Client: The target is an AAA+ ATPase domain-containing protein from Coleoidea.

Target sequence: MAECEAAESEIRHVLITGARGVGKTTILQKACEELEKEGFALHGFYREKVRHFGRGKGYDVVNLNKERAKLSRVDDEGGFLNRHDPNRSGRYLVQVEEFEEFVLPLLHASNTGITVIDEIGKLEAYSRSFHQAVLSRLDDPRSKVFATIPARKGRPIPLVEQVRNRTDVKVFTVTKENRHSILSNVLSVIKKIASEN

Starting binder: SKEEKLKEFEKFKKLFFKTLEKLKYDPEKFAKKYKMLMKRYDQFLSLPFEILDEFEDEVDDLVEDAKDGAREQDAKKAKKKKN

Structure prediction before any mutation:
Amino acid sequence: MAECEAAESEIRHVLITGARGVGKTTILQKACEELEKEGFALHGFYREKVRHFGRGKGYDVVNLNKERAKLSRVDDEGGFLNRHDPNRSGRYLVQVEEFEEFVLPLLHASNTGITVIDEIGKLEAYSRSFHQAVLSRLDDPRSKVFATIPARKGRPIPLVEQVRNRTDVKVFTVTKENRHSILSNVLSVIKKIASEN
Amino acid sequence: SKEEKLKEFEKFKKLFFKTLEKLKYDPEKFAKKYKMLMKRYDQFLSLPFEILDEFEDEVDDLVEDAKDGAREQDAKKAKKKKN
Repeated sequence: MAECEAAESEIRHVLITGARGVGKTTILQKACEELEKEGFALHGFYREKVRHFGRGKGYDVVNLNKERAKLSRVDDEGGFLNRHDPNRSGRYLVQVEEFEEFVLPLLHASNTGITVIDEIGKLEAYSRSFHQAVLSRLDDPRSKVFATIPARKGRPIPLVEQVRNRTDVKVFTVTKENRHSILSNVLSVIKKIASEN
Repeated sequence: SKEEKLKEFEKFKKLFFKTLEKLKYDPEKFAKKYKMLMKRYDQFLSLPFEILDEFEDEVDDLVEDAKDGAREQDAKKAKKKKN
């Protein structure tokens, strides 16, 4: 359909998407390192895979001050098909309370910097409070969000689709072909957004 | 050798998924067999993290599919009890 000039939304948020393991978190972290070197204020958190002797045990969330909380842990007993467990995703049991206690203050804080979220994804969406906090943050006209989201695969995740489909977001798709070159494009857009206030 | 361990891992992955796919509608047998197969996975943990992570991601997909199948079975049983 034809676009009206008055109806175009100003881009205020940047999302990075791509397949699992393609390097989304790495690109986000490298971009954040460059932003810090240039003096931009950043707040937020990253996913970090937890390992025990090479075996994945789950994920933590780690803020920019290196503090951490659990996001999920693997249930190794194989009972994950037993009945309904509202916080189970695949092999993971999501630590909803601990996750919320850690991330909600970061998302609710009044600040003028860039809010970094790795990831607005399947595990995080088990928290209804996180779902609402993300949407409220994105709706705040003063906020600038720099986040990762999963690629579309399988059943849609309502929070992710709501975020992806916003008219005020720019989405970068990381692939094996572009992952070594896409960083400069991502930086160009997020710096422009951050400089507009 | 490292090449031999990788070939054994590919054989193990095929066995893993072939076995558990057949059991995705039987939660008790799935859990028992999953636990046994994951003990064998321990012998491959010297392989690079990228290889291990890919396998573990595929396992998570399999488990999600099995959960969907278990929910479908529960829904069918509930409908038959109404009749």

Consultant: Nothing here is measured in a lab: the structures are computed, and each effect reflects how a prediction model rates the interface.

Client: Binder D42, in helix 2, forms a salt bridge with target R55. Does the D42F mutant lose predicted affinity?

Consultant: Yes, a great deal, and no reliable binding arrangement emerges. Phenylalanine is bulky and uncharged, so it probably cannot replace the acid as the arginine's partner. The starting design remains our template, the best so far and the basis for the next substitution.

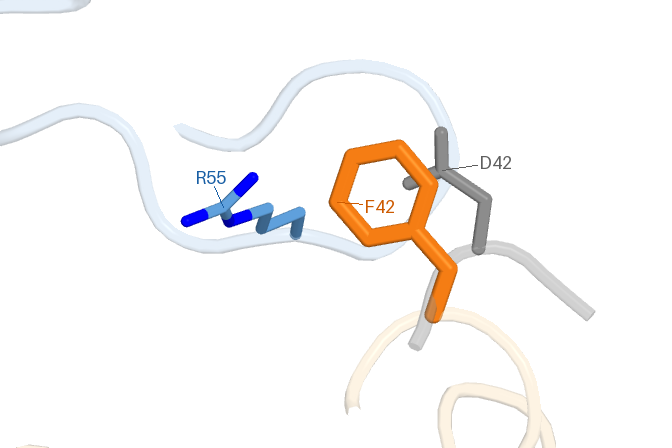
D42F beside target R55, with the old side chain gray, the new one orange and the target's residues blue. Each close-up shows one of several predicted models, with close polar atoms joined by dashes; only those that persist from model to model count as bonds in the text.

Client: Binder D53, in helix 3, pairs with target K49 and R51. Does D53Y bind less or more avidly than the template?

Consultant: Far less avidly, by prediction, and its placement is uncertain. A neutral ring presumably leaves both positive charges without this counterweight. D53 stays.

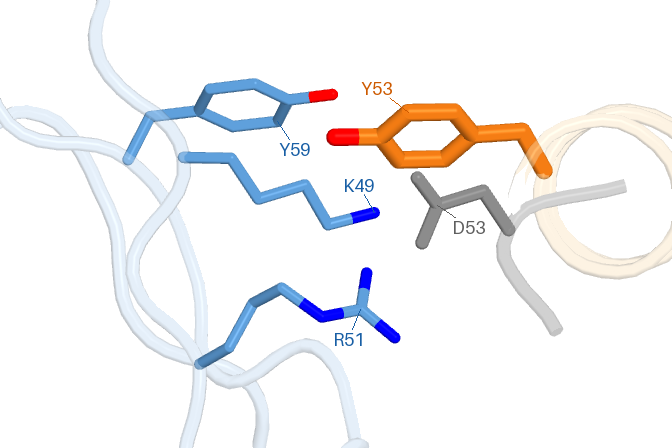
D53Y with target K49, R51 and Y59.

Client: Binder Y41, in helix 2, rests against target R55. After Y41R, does the binder attach better?

Consultant: No, it is expected to attach about as before. The new arginine sits near the like charge of target R55. Elsewhere, binder D57 gains a backbone hydrogen bond to target R20, while binder E64 and K67 lose their bonds to the target backbone. These contacts don't explain the tolerance, and the template is unchanged.

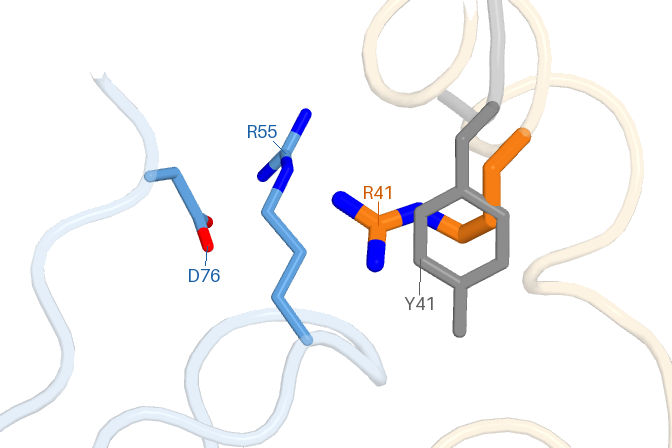
Y41R with target R55 and D76.

Client: Binder L52, in helix 3, only grazes target G54. Give a verdict on L52W: tighter, looser or the same?

Consultant: Much looser in the model, with no dependable docking. So faint a contact hardly accounts for that, though tryptophan may simply be too large for the space. L52 stays.

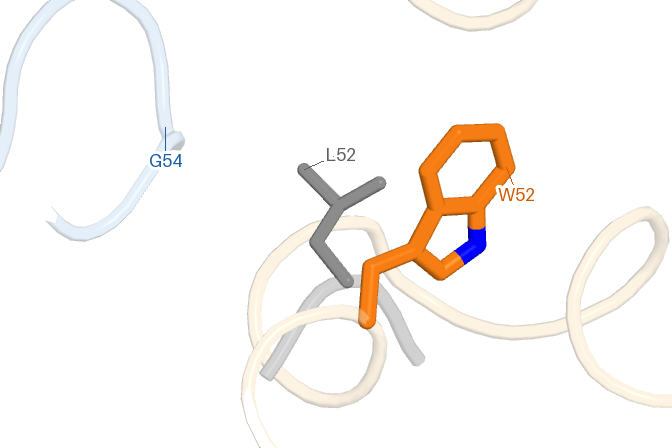
L52W with target G54.

Client: Binder R71, in helix 3, lies near another positive charge, target R155. Does R71K lose affinity?

Consultant: No, predicted affinity is roughly preserved. The lysine leans on target R83, and binder D57 again picks up a backbone hydrogen bond to target R20. Either long, basic side chain seems acceptable, and the template keeps R71.

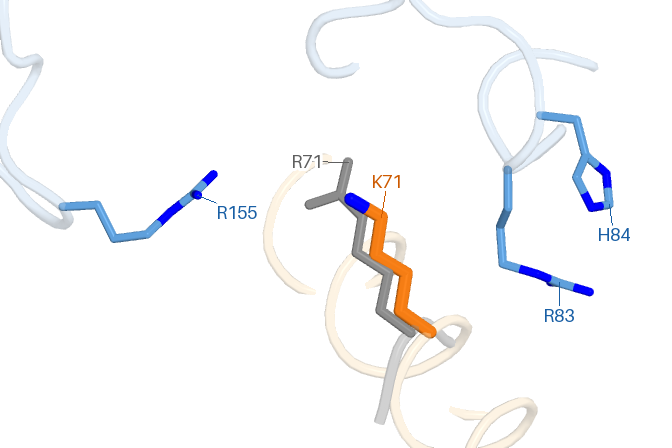
R71K with target R83, H84 and R155.

Client: Binder L45, in helix 2, lies against target R55. Is L45K a less or more avid binder?

Consultant: Less avid, as computed. The lysine merely brushes target F53, and binder V59 loses touch with target R91. Leucine probably suits the arginine's hydrocarbon stem better than another positive charge does, and it is retained.

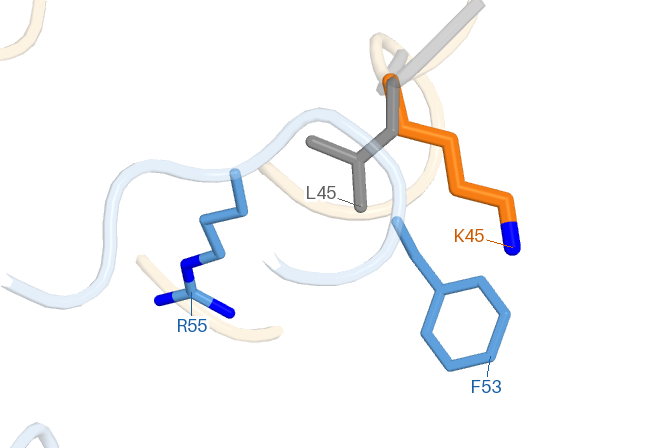
L45K with target F53 and R55.

Client: Binder D57, in helix 3, touches R20 in a target loop. Does D57Y improve attachment?

Consultant: Yes, it is predicted to attach better. The tyrosine nestles against target R20 and G21, with a backbone hydrogen bond to R20. That bond also appears in mutants that bring no gain, so the ring's broader contact is the likelier cause. This mutant becomes the template.

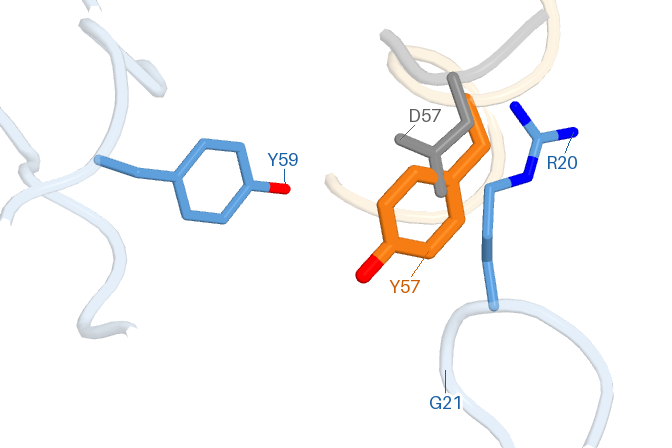
D57Y with target R20, G21 and Y59.

Client: In this template, binder Y34 in helix 2 hydrogen-bonds to target D76 and presses against D76, F80 and R91. Is Y34H tighter, looser or the same?

Consultant: Far looser, the prediction says, with no trustworthy placement. Histidine's smaller, more polar ring may be unable to span those partners. Y34 stays.

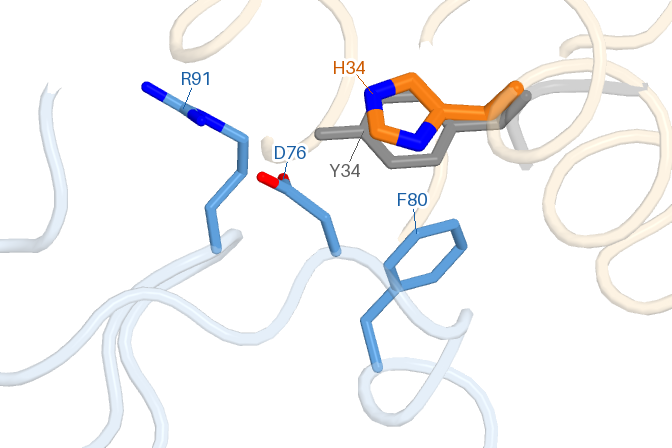
Y34H laid onto the template's pose, with target D76, F80 and R91.

Client: Does replacing that same tyrosine with a nonpolar side chain, Y34I, cost affinity?

Consultant: Yes, modelled affinity falls. Isoleucine finds no lasting contact, binder Y41 parts from target R55, and binder Y57 from target G21. Being hydrophobic is apparently not enough. Both replacements lack tyrosine's reach and hydroxyl, and the template keeps it.

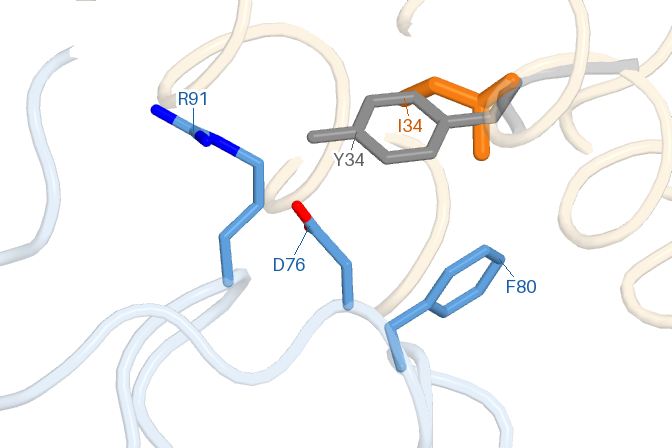
Y34I with target D76, F80 and R91.

Client: Binder E64, in helix 3, hydrogen-bonds to the backbone of target G90 and pairs with target K122. Does E64K bind less or more avidly?

Consultant: Much less avidly in the prediction, which settles on no clear complex. Reversing the charge likely turns attraction to that lysine into repulsion. E64 is kept.

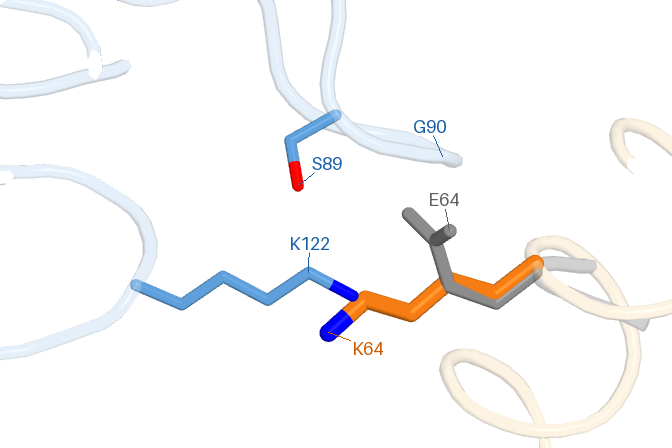
E64K laid onto the template's pose, with target S89, G90 and K122.

Client: Binder D60, in helix 3, makes a salt bridge with target R91 and both touches and hydrogen-bonds to target Y92. Does D60Q attach better?

Consultant: No, it is expected to attach far less well. Glutamine still touches target Y92 and bonds to the backbone of S89 and R91, but the salt bridge is gone. Binder Y57, V59 and D61 also lose their respective links to target G21, R91 and K153. The missing charge, the extra length or both may be responsible.

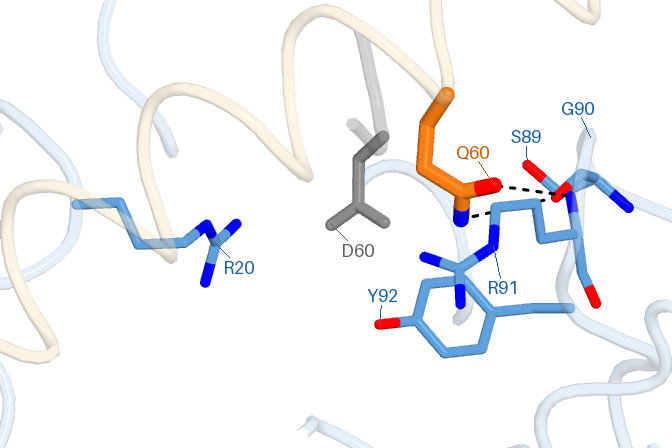
D60Q with target R20, S89, G90, R91 and Y92.

Client: D60E keeps that aspartate's charge on a longer side chain. What is the verdict: tighter, looser or the same?

Consultant: Much looser, as modelled. Glutamate keeps the contacts with target Y92 but pairs with target R20 instead of R91, while binder Y34 trades its packing against target R91 for a hydrogen bond. The charge seemingly has to sit where the shorter aspartate puts it, so D60 stays.

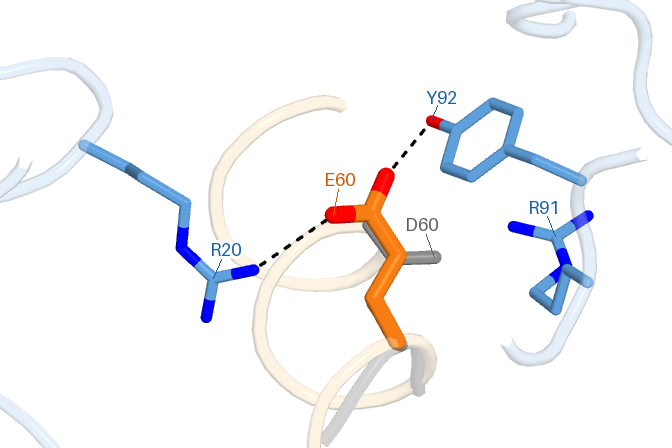
D60E with target R20, R91 and Y92.

Client: Binder F49, in helix 3, lies over target R51 and G54. Does F49Y lose affinity?

Consultant: No, computed affinity is about the same. Tyrosine covers the same residues, suggesting that the hydroxyl adds little. Binder R71 is no longer close to target R155, without evident benefit. The template keeps F49.

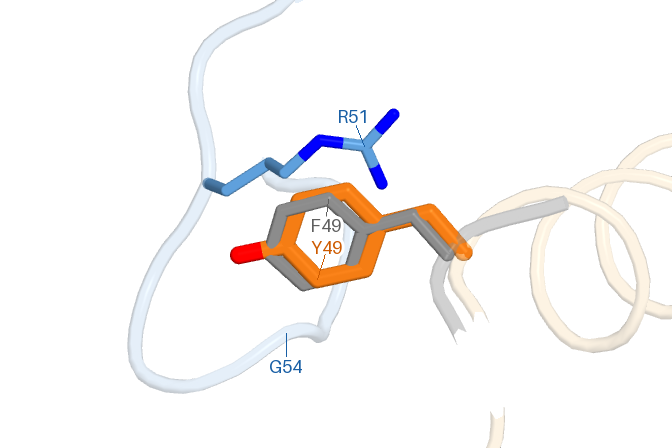
F49Y with target R51 and G54.

Client: Back at binder D60, the partner of target R91 and Y92, does D60I bind less or more avidly?

Consultant: Far less avidly, by prediction, and without a credible docking. Isoleucine's side chain can form neither the salt bridge nor the hydrogen bond. All three replacements point to a need for a short acid, and D60 remains.

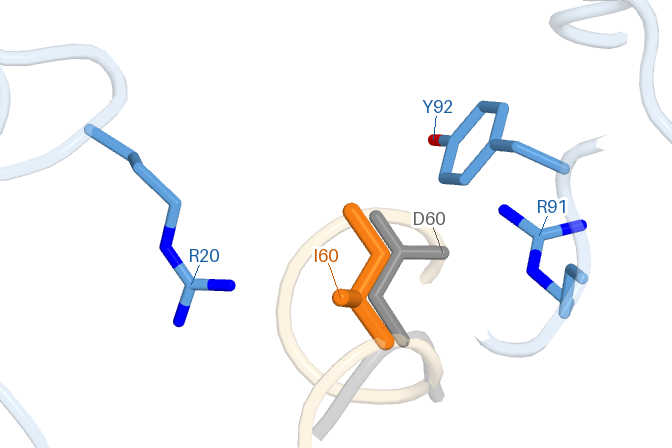
D60I laid onto the template's pose, with target R20, R91 and Y92.

Client: Binder K67, in helix 3, hydrogen-bonds to the backbone of target R88. After K67L, is attachment better?

Consultant: Yes, predicted attachment is far better. Leucine tucks against target loop residues F80, R88 and G90. Binder P27 now meets target F80, and binder Y34 meets target E77 and G78 while giving up its hydrogen bond to D76. Binder V63 leaves target F80 and G90. A nonpolar side chain probably fits this patch better than a positive charge beside an arginine. K67L joins D57Y in the template.

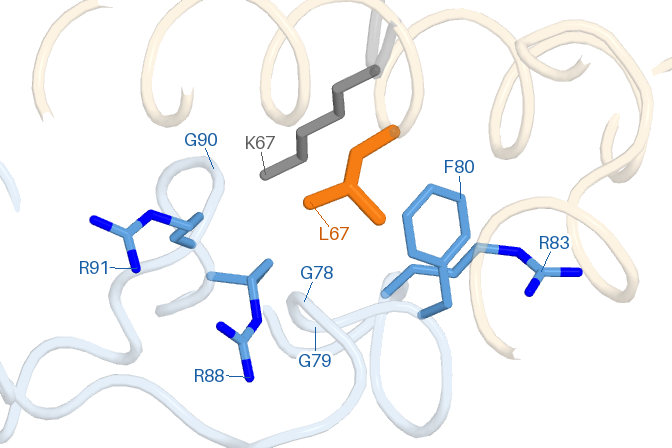
K67L with target G78, G79, F80, R83, R88, G90 and R91.

Client: Binder E56, in helix 3, pairs with target K49 and hydrogen-bonds to the backbone of target G56. Your verdict on E56K: tighter, looser or the same?

Consultant: Far looser in the model. Both interactions vanish, the lysine ends up near target R91, and binder M38 slips off target R55. Lost attraction and added repulsion are the likely causes. E56 stays.

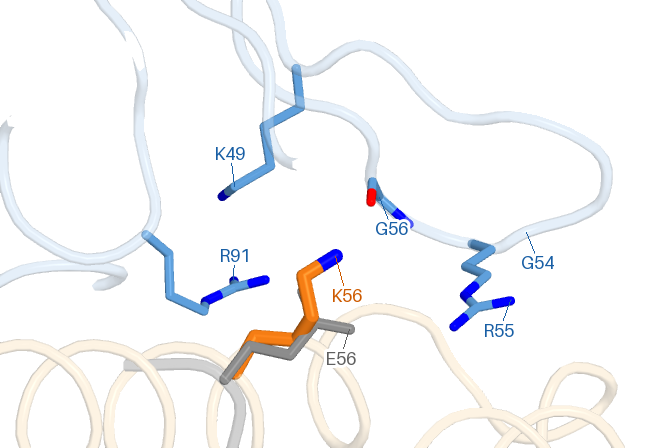
E56K with target K49, G54, R55, G56 and R91.

Client: Binder D61, in helix 3, forms salt bridges with target R20 and K153. Does D61N lose affinity?

Consultant: Yes, predicted affinity is lower. Asparagine holds no consistent contact despite its similar size, which suggests that the charge is what matters. D61 is retained.

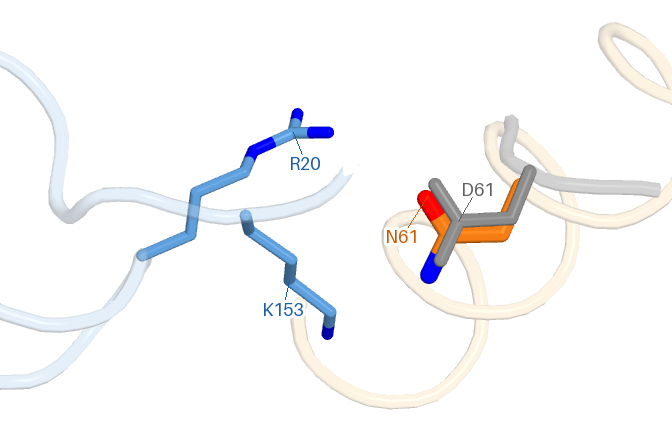
D61N with target R20 and K153.

Client: Which design comes out best overall?

Consultant: The one carrying D57Y and K67L. It is predicted to bind far better than the start, with a confidently modelled interface.

Its sequence: SKEEKLKEFEKFKKLFFKTLEKLKYDPEKFAKKYKMLMKRYDQFLSLPFEILDEFEYEVDDLVEDALDGAREQDAKKAKKKKN

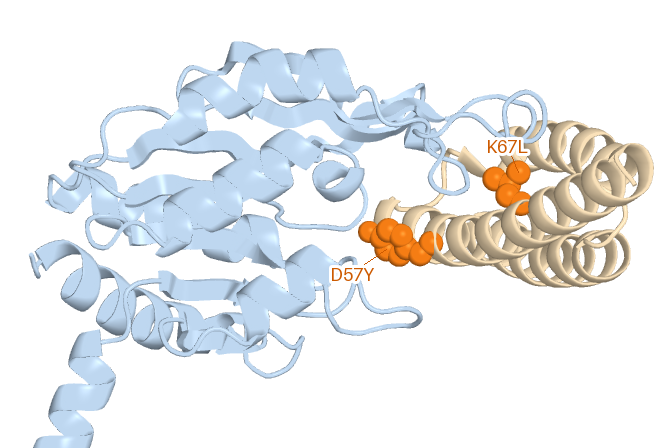
The final complex, with the target pale blue, the binder pale orange and the side chains from D57Y and K67L as orange spheres.

Client: What does this target want from a binder?

Consultant: The predictions favor acids on helices 2 and 3 facing its arginines and lysines. Binder D42 meets target R55, binder D53 and E56 share target K49, and binder D61 and E64 reach target K153 and K122, respectively. Binder D60, opposite target R91, is so particular that even glutamate fares badly.

Against the target's loops, they favor packing from tyrosines at binder positions 34 and 57 and leucine at 67. The leucines at binder positions 45 and 52 are worth keeping, while 41, 49 and 71 each tolerate the one substitution tried. The predictions argue against neutralizing or reversing the salt-bridging acids, shrinking the side chain at 34, or putting a positive charge at 45 or a large ring at 52.